Binder mutations against a bacterial CENP-V/GFA domain-containing protein

Target, a bacterial CENP-V/GFA domain-containing protein: MSTIATCYCGGTRIELPEAPTEATQCTCTWCTKSGGLWAYYDVGGPRILSDTYGAVYSPVSPLHEHHFCTRCGCTTYGVSPDYSLEDTAVPERKKMAINVKILDDYQLMQSLPVNVIDGRNLW

Starting minibinder: GEPNPEDMNDEELERELVRLIAESRALVDEVGDSNPEAAELARQFDQIVQHGPHFSSLRGLIRNLREILARLEAIAAQ

In silico complex, binder last:
Amino acid sequence: MSTIATCYCGGTRIELPEAPTEATQCTCTWCTKSGGLWAYYDVGGPRILSDTYGAVYSPVSPLHEHHFCTRCGCTTYGVSPDYSLEDTAVPERKKMAINVKILDDYQLMQSLPVNVIDGRNLW
Amino acid sequence: GEPNPEDMNDEELERELVRLIAESRALVDEVGDSNPEAAELARQFDQIVQHGPHFSSLRGLIRNLREILARLEAIAAQ
């Protein structure tokens, strides 16, 4: 079985290379208000099958892309450079954060252990 | 002195972020388990590099990393 994330209206569909094993909850103001719950992948891992009504919101950081569906409002995914990999230049490799709330498999989504990160105090 | 992040363009911000990460990582490797404060700073650094760029402006990250770096430098000088 493939692991697919689909927004409410179906306009955004993403195939994941493997099922997530945990979800990350960021406590920063943006994540608190947007409601996203994140699984990370290298940018080349998830396959965007469609993003028909997708748009990008980046008012906080030019390096960070918050993707969402303009038709149904779902937060879908984010993209940023992976600074954990390099310390001599801006990394060429990027990572994606997939909102696990849009996983088609509801039981998988509900089963994920949650790793809380302290975005409220750290960024 | 250090330039104000509010006055930096995108390339300057990226360069400063890379510098702060590199210098902080070196000190985390040197002193990150030397006392409870250093261990907490190392943990904060790890969260920032793994997650922060995804959710924050570069200007905010730079300000926070400058604080962390200054504290690590003080610990290493003891």
């Amino acid at each position: 079985m493939s692991t697919i994330a689909t927004c409410y209206c179906g306009g955004t569909r993403i195939e994941l290379p493997e099922a997530p094993t945990e979800a990350t909850q960021c406590t920063c103001t943006w994540c608190t208000k947007s409601g996203g719950l994140w699984a990370y992948y290298d940018v080349g891992g998830p396959r965007i099958l469609s993003d028909t009504y997708g748009a990008v919101y980046s008012p906080v950081s030019p390096l960070h892309e918050h993707h969402f569906c303009t038709r149904c409002g779902c937060t879908t995914y984010g993209v940023s450079p992976d600074y954990s990999l390099e310390d001599t230049a801006v990394p060429e490799r990027k990572k994606m954060a997939i909102n696990v709330k849009i996983l088609d498999d509801y039981q998988l989504m509900q089963s994920l252990p949650v790793n809380v990160i302290d975005g409220r105090n750290l960024w | 002195g250090e330039p104000n992040p509010e006055d930096m363009n995108d390339e300057e911000l990226e360069r400063e972020l890379v510098r702060l990460i590199a210098e902080s990582r070196a000190l985390v490797d040197e002193v990150g388990d030397s006392n409870p404060e250093a261990a907490e700073l190392a943990r904060q650094f790890d969260q920032i590099v793994q997650h922060g760029p995804h959710f924050s402006s570069l200007r905010g990250l730079i300000r926070n990393l400058r604080e962390i770096l200054a504290r690590l430098e003080a610990i290493a000088a003891q």

All structures and binding effects here are computed estimates that would need confirming by experiment.

Round 1. Could methionine in place of the binder's Leu17 boost its affinity for the target?

Result: No, it is predicted to reduce binding, so the starting design remains the current lead. Leu17, in helix 1, rests against target Tyr83, while the mutant has no reliable bound arrangement. A branched side chain may suit this ring better than flexible methionine.

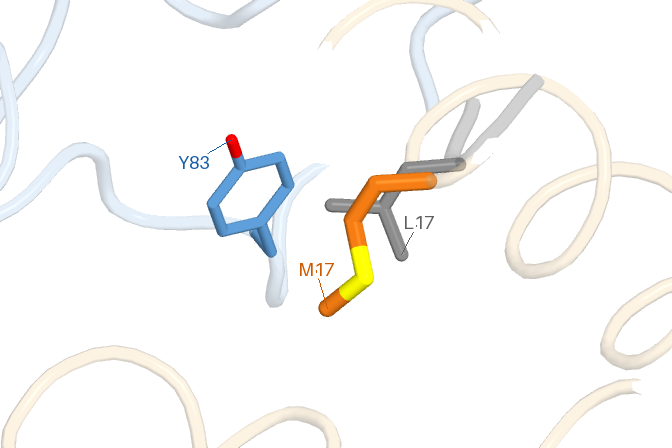
Methionine in place of Leu17 near target Tyr83, with the old side chain gray, the new one orange and target residues blue. The close-ups each come from a single predicted structure, whose polar contacts are dashed; only those that persist from model to model count as bonds in the text.

Round 2. What is the expected outcome of leucine in place of Val18, tyrosine in place of Ile21 and phenylalanine in place of Gln47?

Result: Predicted binding is impaired, and the current lead stays. In helix 1, Val18 meets target Thr88, Ala89 and Val90, and Ile21 meets target Tyr83. Gln47, in helix 2, hydrogen-bonds to the backbone of target Asp118, which a phenylalanine side chain cannot do. The variant cannot be placed with confidence, and no single mutation can be blamed.

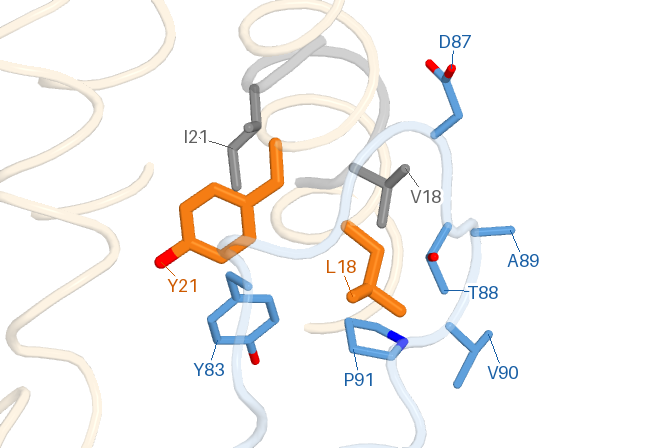
Leucine in place of Val18 and tyrosine in place of Ile21, with target Tyr83 and Asp87 through Pro91.

Round 3. Is binding gained or reduced with tyrosine in place of Gln47, methionine in place of Pro53 and tryptophan in place of Phe55?

Result: Neither; predicted binding is about level, and nothing is kept. The binder shifts, with Tyr47 retaining the bond to target Asp118. In the binder's loop, Met53 reaches the target strands around Ser80 and Ala97, and position 55 trades target Cys26, Cys31 and Trp38 for His64, Tyr83 and Trp123. Losses elsewhere, including binder His51's hydrogen bond to target Tyr40, may offset these new contacts.

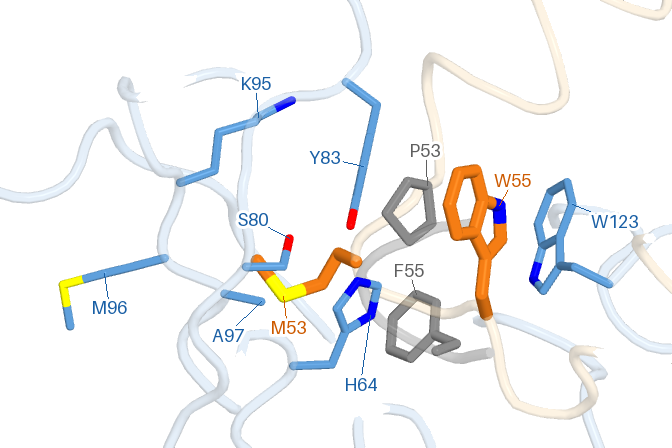
Tryptophan in place of Phe55 and methionine in place of Pro53, with target His64, Ser80, Tyr83, Ala97 and Trp123.

Round 4. Can a variant with glutamine in place of Pro53, methionine in place of Leu58 and tryptophan in place of Asn64 out-bind the current lead?

Result: No, it roughly ties in the prediction and is set aside. Gln53 gains a backbone hydrogen bond to target Ser80. In helix 3, Met58 settles against target Val60 and His64, where leucine only grazes Val60, but Trp64 loses asparagine's bond to the backbone of target Leu122. Gains and losses plausibly cancel.

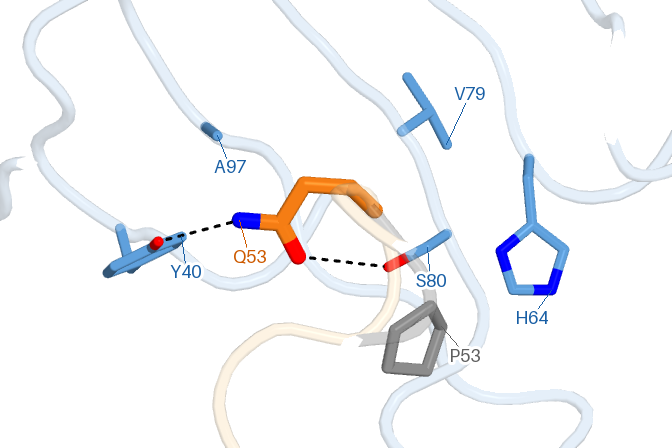
Glutamine in place of Pro53 near target Tyr40, Ser80 and Ala97, with the old binder overlaid on the new pose.

Round 5. Does proline in place of Gly52 reduce the binder's affinity for the target?

Result: No, it raises predicted affinity and is carried forward. This loop glycine only brushes target Trp123, whereas proline lies against target Tyr83. The loop's contacts rearrange, with binder Pro53 moving from target Tyr83 to Ala97 and binder His54 reaching target Trp30 and Cys31. Proline packs well against aromatic rings and may also steady the loop in a useful shape.

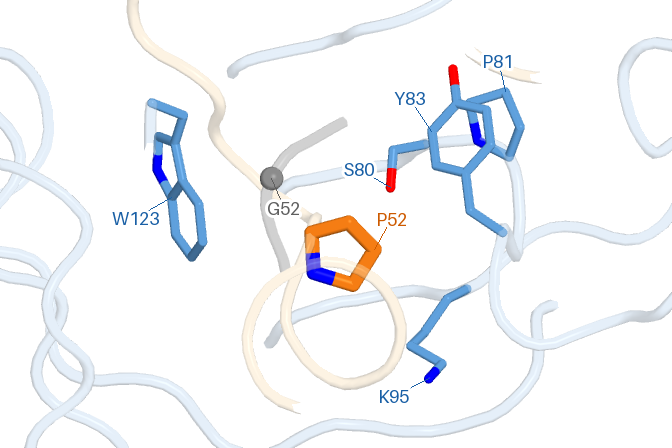
Proline in place of Gly52, with target Ser80, Tyr83 and Trp123.

Round 6. Is the interface damaged by tryptophan in place of His51, serine in place of His54, threonine in place of Leu58 and phenylalanine in place of Asn64?

Result: Yes, predicted binding suffers greatly, and the set is dropped. In the current lead, loop residue His51 touches target Tyr40 and Ile117, while His54 nestles among target Trp30, Cys31, Trp38 and His66. Leu58 covers target Val60 and His64, and Asn64 meets target Leu122. Smaller residues at 54 and 58 could cost packing, but without a dependable model of the complex the cause is unresolved.

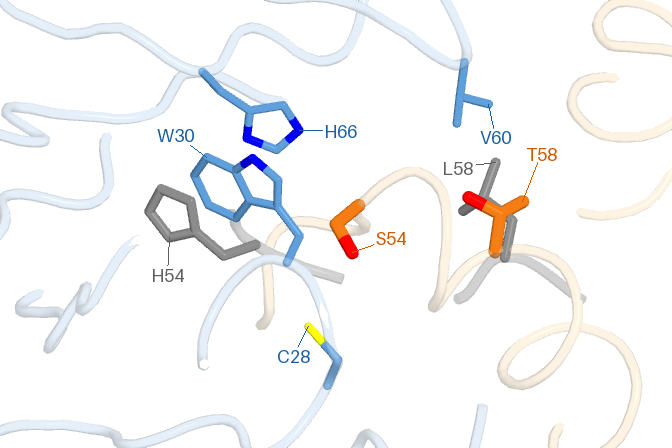
Serine in place of His54 and threonine in place of Leu58 near target Cys28, Trp30, Val60 and His66, with the old binder overlaid on the new pose.

Round 7. Could alanine in place of Ile21, arginine in place of Gln50 and methionine in place of Leu61 strengthen binding?

Result: No, binding is expected to weaken, so the current lead stands. Ala21 nearly loses touch with target Tyr83, and Arg50, in helix 2, gives up the backbone hydrogen bond to target Lys95. Met61, in helix 3, meets target Trp123 as leucine does. Either loss could contribute.

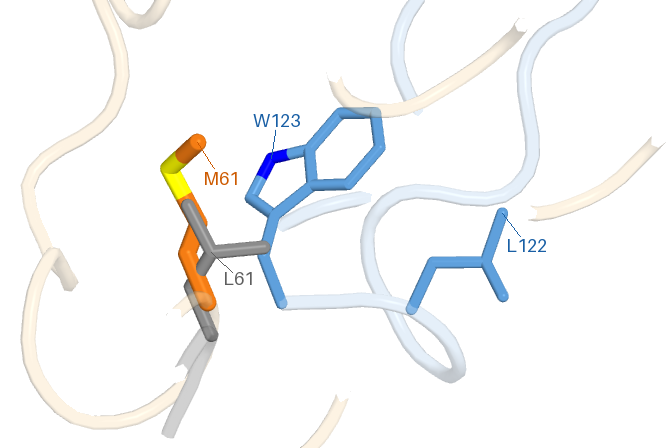
Methionine in place of Leu61, with target Leu122 and Trp123.

Round 8. How is tyrosine in place of Phe55 expected to compare with the current lead?

Result: Predicted binding is comparable, and the mutation is not adopted here. Both rings sit against target His64, Tyr83 and Trp123, so the added hydroxyl seems tolerated without finding a partner.

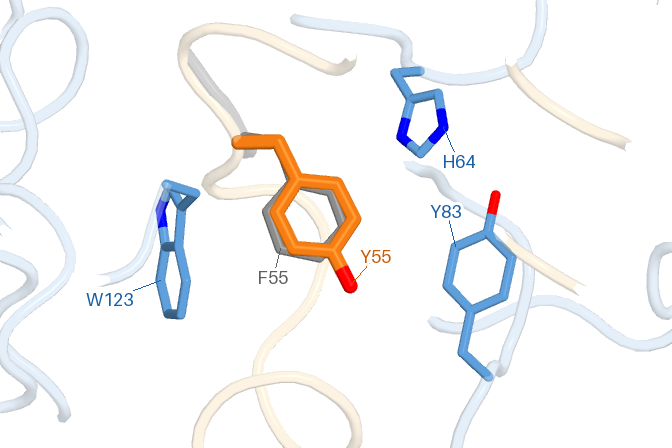
Tyrosine in place of Phe55, with target His64, Tyr83 and Trp123.

Round 9. Is binding gained or reduced with serine in place of Leu58?

Result: Reduced, according to the prediction, so leucine stays. Leu58 covers target Val60 and His64, and the serine variant finds no convincing placement. A small polar side chain probably cannot replace that hydrophobic packing.

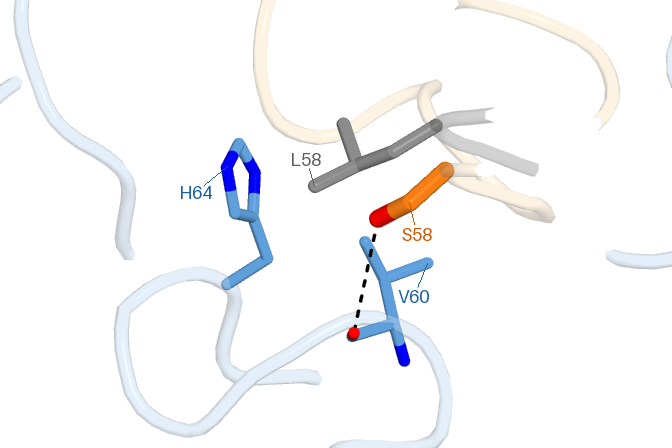
Serine in place of Leu58, with target Val60 and His64.

Round 10. Can the variant with threonine in place of Ser56 out-bind the current lead?

Result: Yes, it is predicted to, and it takes over. Both loop residues touch target Cys28 and hydrogen-bond to the backbone of target Trp123, but threonine also reaches target Trp30. Its extra methyl group appears to add packing while preserving the bond. Binder Pro52 also gains contact with target Ser80.

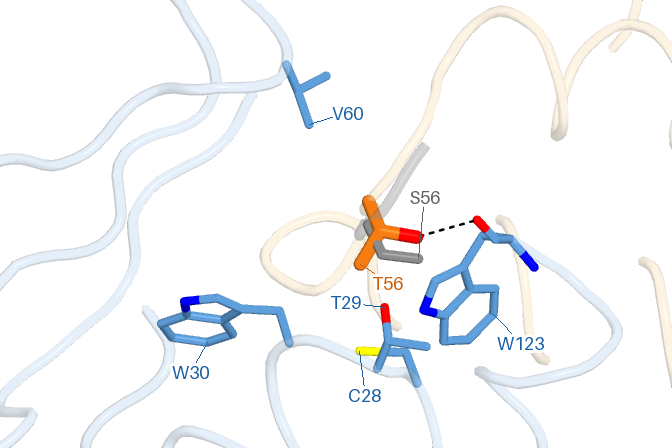
Threonine in place of Ser56, with target Cys28, Trp30 and Trp123.

Round 11. Does affinity fall with glutamine in place of Glu14, phenylalanine in place of Gln44, valine in place of Leu58 and glutamine in place of Asn64?

Result: Yes, predicted affinity falls sharply, and none is kept. Glu14, in helix 1, hydrogen-bonds to target Ser61, His64 and Tyr83, a network that neutral glutamine might weaken. Gln44, in helix 2, and Asn64 both engage target Leu122, and Leu58 touches target Val60. The variant's placement is too uncertain to show which change matters.

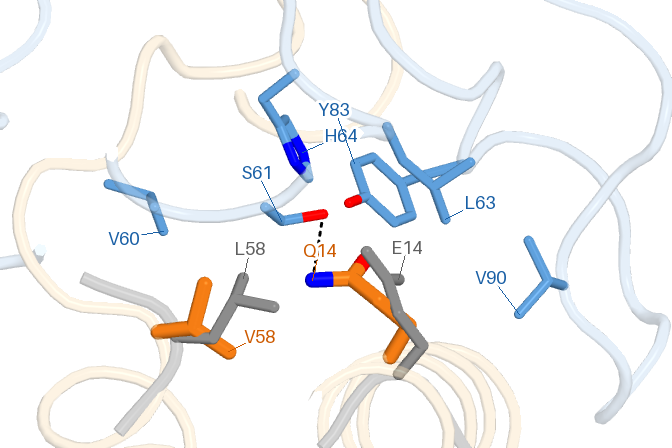
Glutamine in place of Glu14 and valine in place of Leu58, with target Val60, Ser61, His64 and Tyr83.

Round 12. Would arginine in place of Gln44, phenylalanine in place of Val49, tyrosine in place of Phe55 and aspartate in place of Asn64 damage the interface?

Result: Yes, computed binding suffers badly, and the current lead holds. No trustworthy bound structure emerges. Tyr55 is harmless alone, so suspicion falls on the others. Gln44 touches target Leu122, and Val49, in helix 2, lies against target Ser84 with their backbones hydrogen-bonded, where a ring might crowd. Aspartate lacks the amide with which Asn64 can donate a hydrogen bond to target Leu122's backbone.

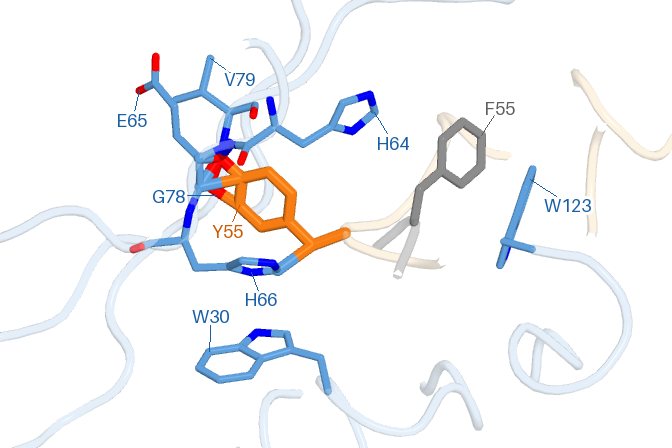
Tyrosine in place of Phe55, with target Trp30, His64, His66 and Trp123.

Round 13. Could asparagine in place of Gln50, tyrosine in place of Phe55 and alanine in place of Leu61 boost binding?

Result: Yes, predicted binding rises, and all three join the current lead. Asn50 keeps the backbone bond to target Lys95 but loses the side-chain one, Tyr55 keeps its ring contacts, and position 61 only skims target Leu122 and Trp123 before and after. These contacts do not explain the gain. It may arise elsewhere, as binder Ile48 meets target Leu122 and binder Pro52 and Leu58 engage target His64.

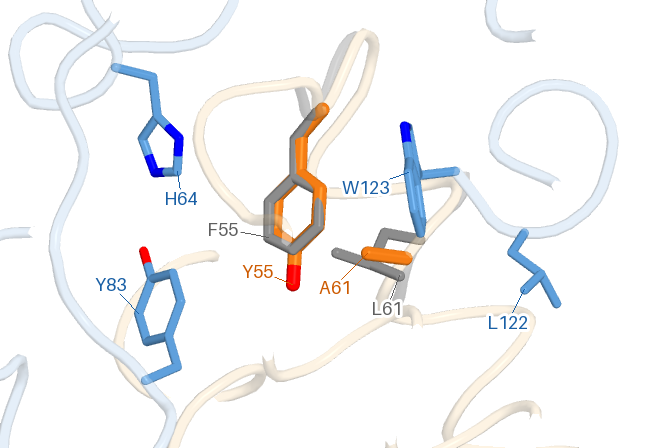
Tyrosine in place of Phe55 and alanine in place of Leu61, with target His64, Tyr83, Leu122 and Trp123.

Round 14. What is expected from isoleucine in place of Leu17, alanine in place of Val18, valine in place of Pro53 and serine in place of Asn64?

Result: Predicted binding improves, and all four are carried forward. Pro53 touches target Ser80 and Ala97, whereas Val53 lies along target Gly78, Val79 and Ser80 and makes a backbone hydrogen bond to Ser80, perhaps using the amide hydrogen that proline lacks. Ile17 and Ala18 retain contact with target Tyr83, and Ser64 still bonds to target Leu122, though no longer to Asn121. No mutation can be credited alone.

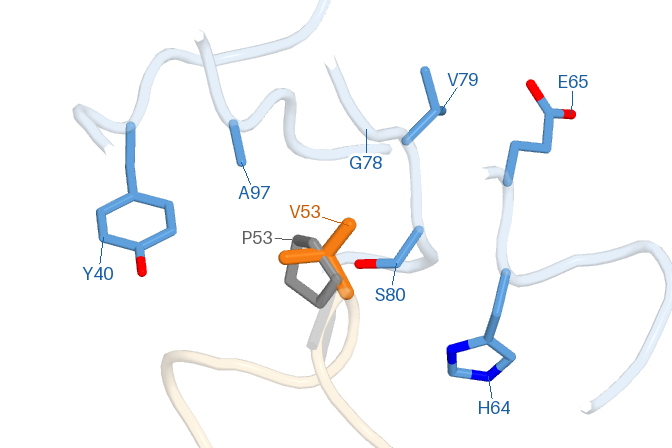
Valine in place of Pro53, with target Gly78, Val79, Ser80 and Ala97.

Round 15. Is binding gained or reduced with tyrosine in place of His54?

Result: Greatly reduced in the prediction, so histidine stays. His54 sits among target Cys26, Cys31, Trp38, Tyr40 and Trp123, hydrogen-bonding to Tyr40. Tyrosine keeps these contacts and adds target Ala97 and Ile117, while binder Glu14 loses a backbone bond to target Tyr83. The contacts hardly explain so large a drop, though the bigger ring may strain the pocket.

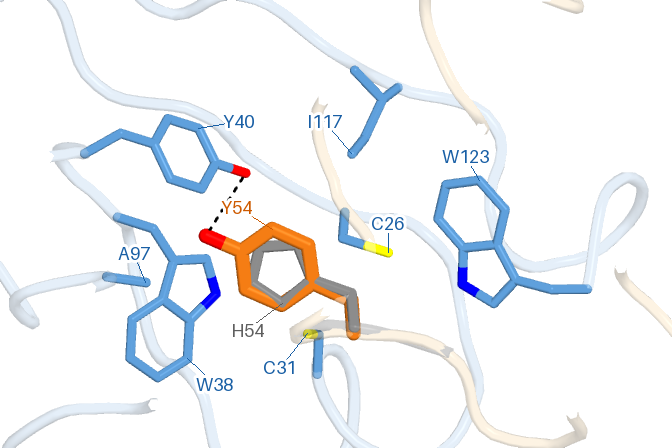
Tyrosine in place of His54, with target Cys26, Cys31, Trp38, Tyr40 and Trp123.

Round 16. Can the variant with threonine in place of Ser24 out-bind the current lead?

Result: No, the prediction is about a tie, and serine stays. Neither residue at this helix 1 position makes lasting contact with the target, which probably explains the indifference.

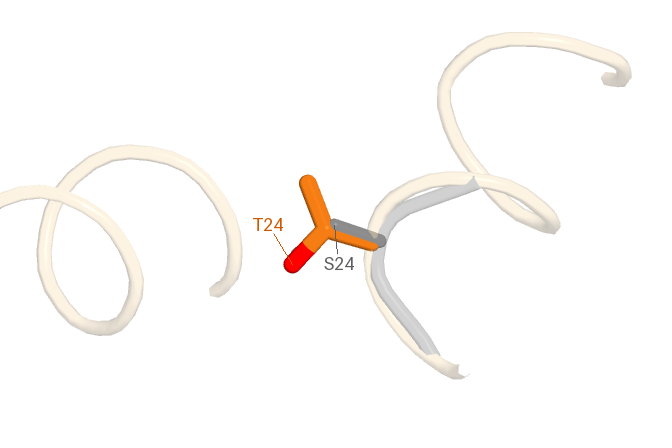
Threonine in place of Ser24, with no target residue near enough to draw.

The best design comes from round 14 and is predicted to bind far better than the start, with a confidently modelled interface. It carries the mutations to Ile17, Ala18, Asn50, Pro52, Val53, Tyr55, Thr56, Ala61 and Ser64.

Best design: GEPNPEDMNDEELEREIARLIAESRALVDEVGDSNPEAAELARQFDQIVNHPVHYTSLRGAIRSLREILARLEAIAAQ

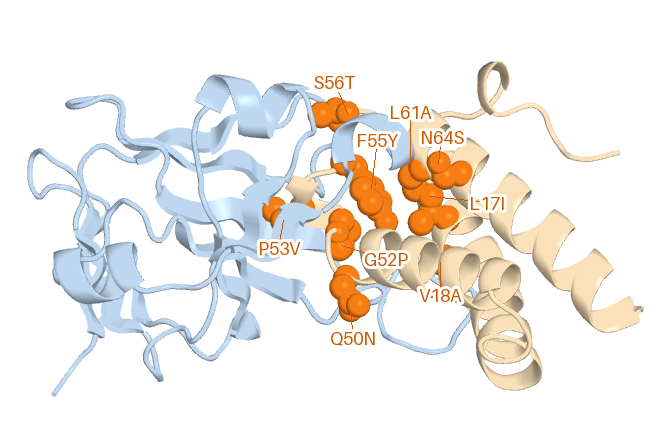
The whole final complex, with the target pale blue, the binder pale orange and side chains that differ from the start as orange spheres.

The predictions favor a binder whose loop fits the target closely: proline at 52 against target Tyr83, histidine at 54 in the pocket of cysteines and aromatic rings, phenylalanine or tyrosine at 55 by target His64 and Trp123, and threonine at 56 bonding to target Trp123's backbone. Valine at 53 appears to suit the target strand at Ser80, though it is tested only in combination.

On the helices, the favored design has branched hydrophobic residues at 17 and 21 against target Tyr83 and leucine at 58 over target Val60. It also keeps the hydrogen bonds of binder Glu14 and a small hydrogen-bond donor at 64, both supported only by grouped mutations. The predictions argue against methionine at 17, serine at 58 and especially tyrosine at 54, where extra contacts come with much weaker computed binding.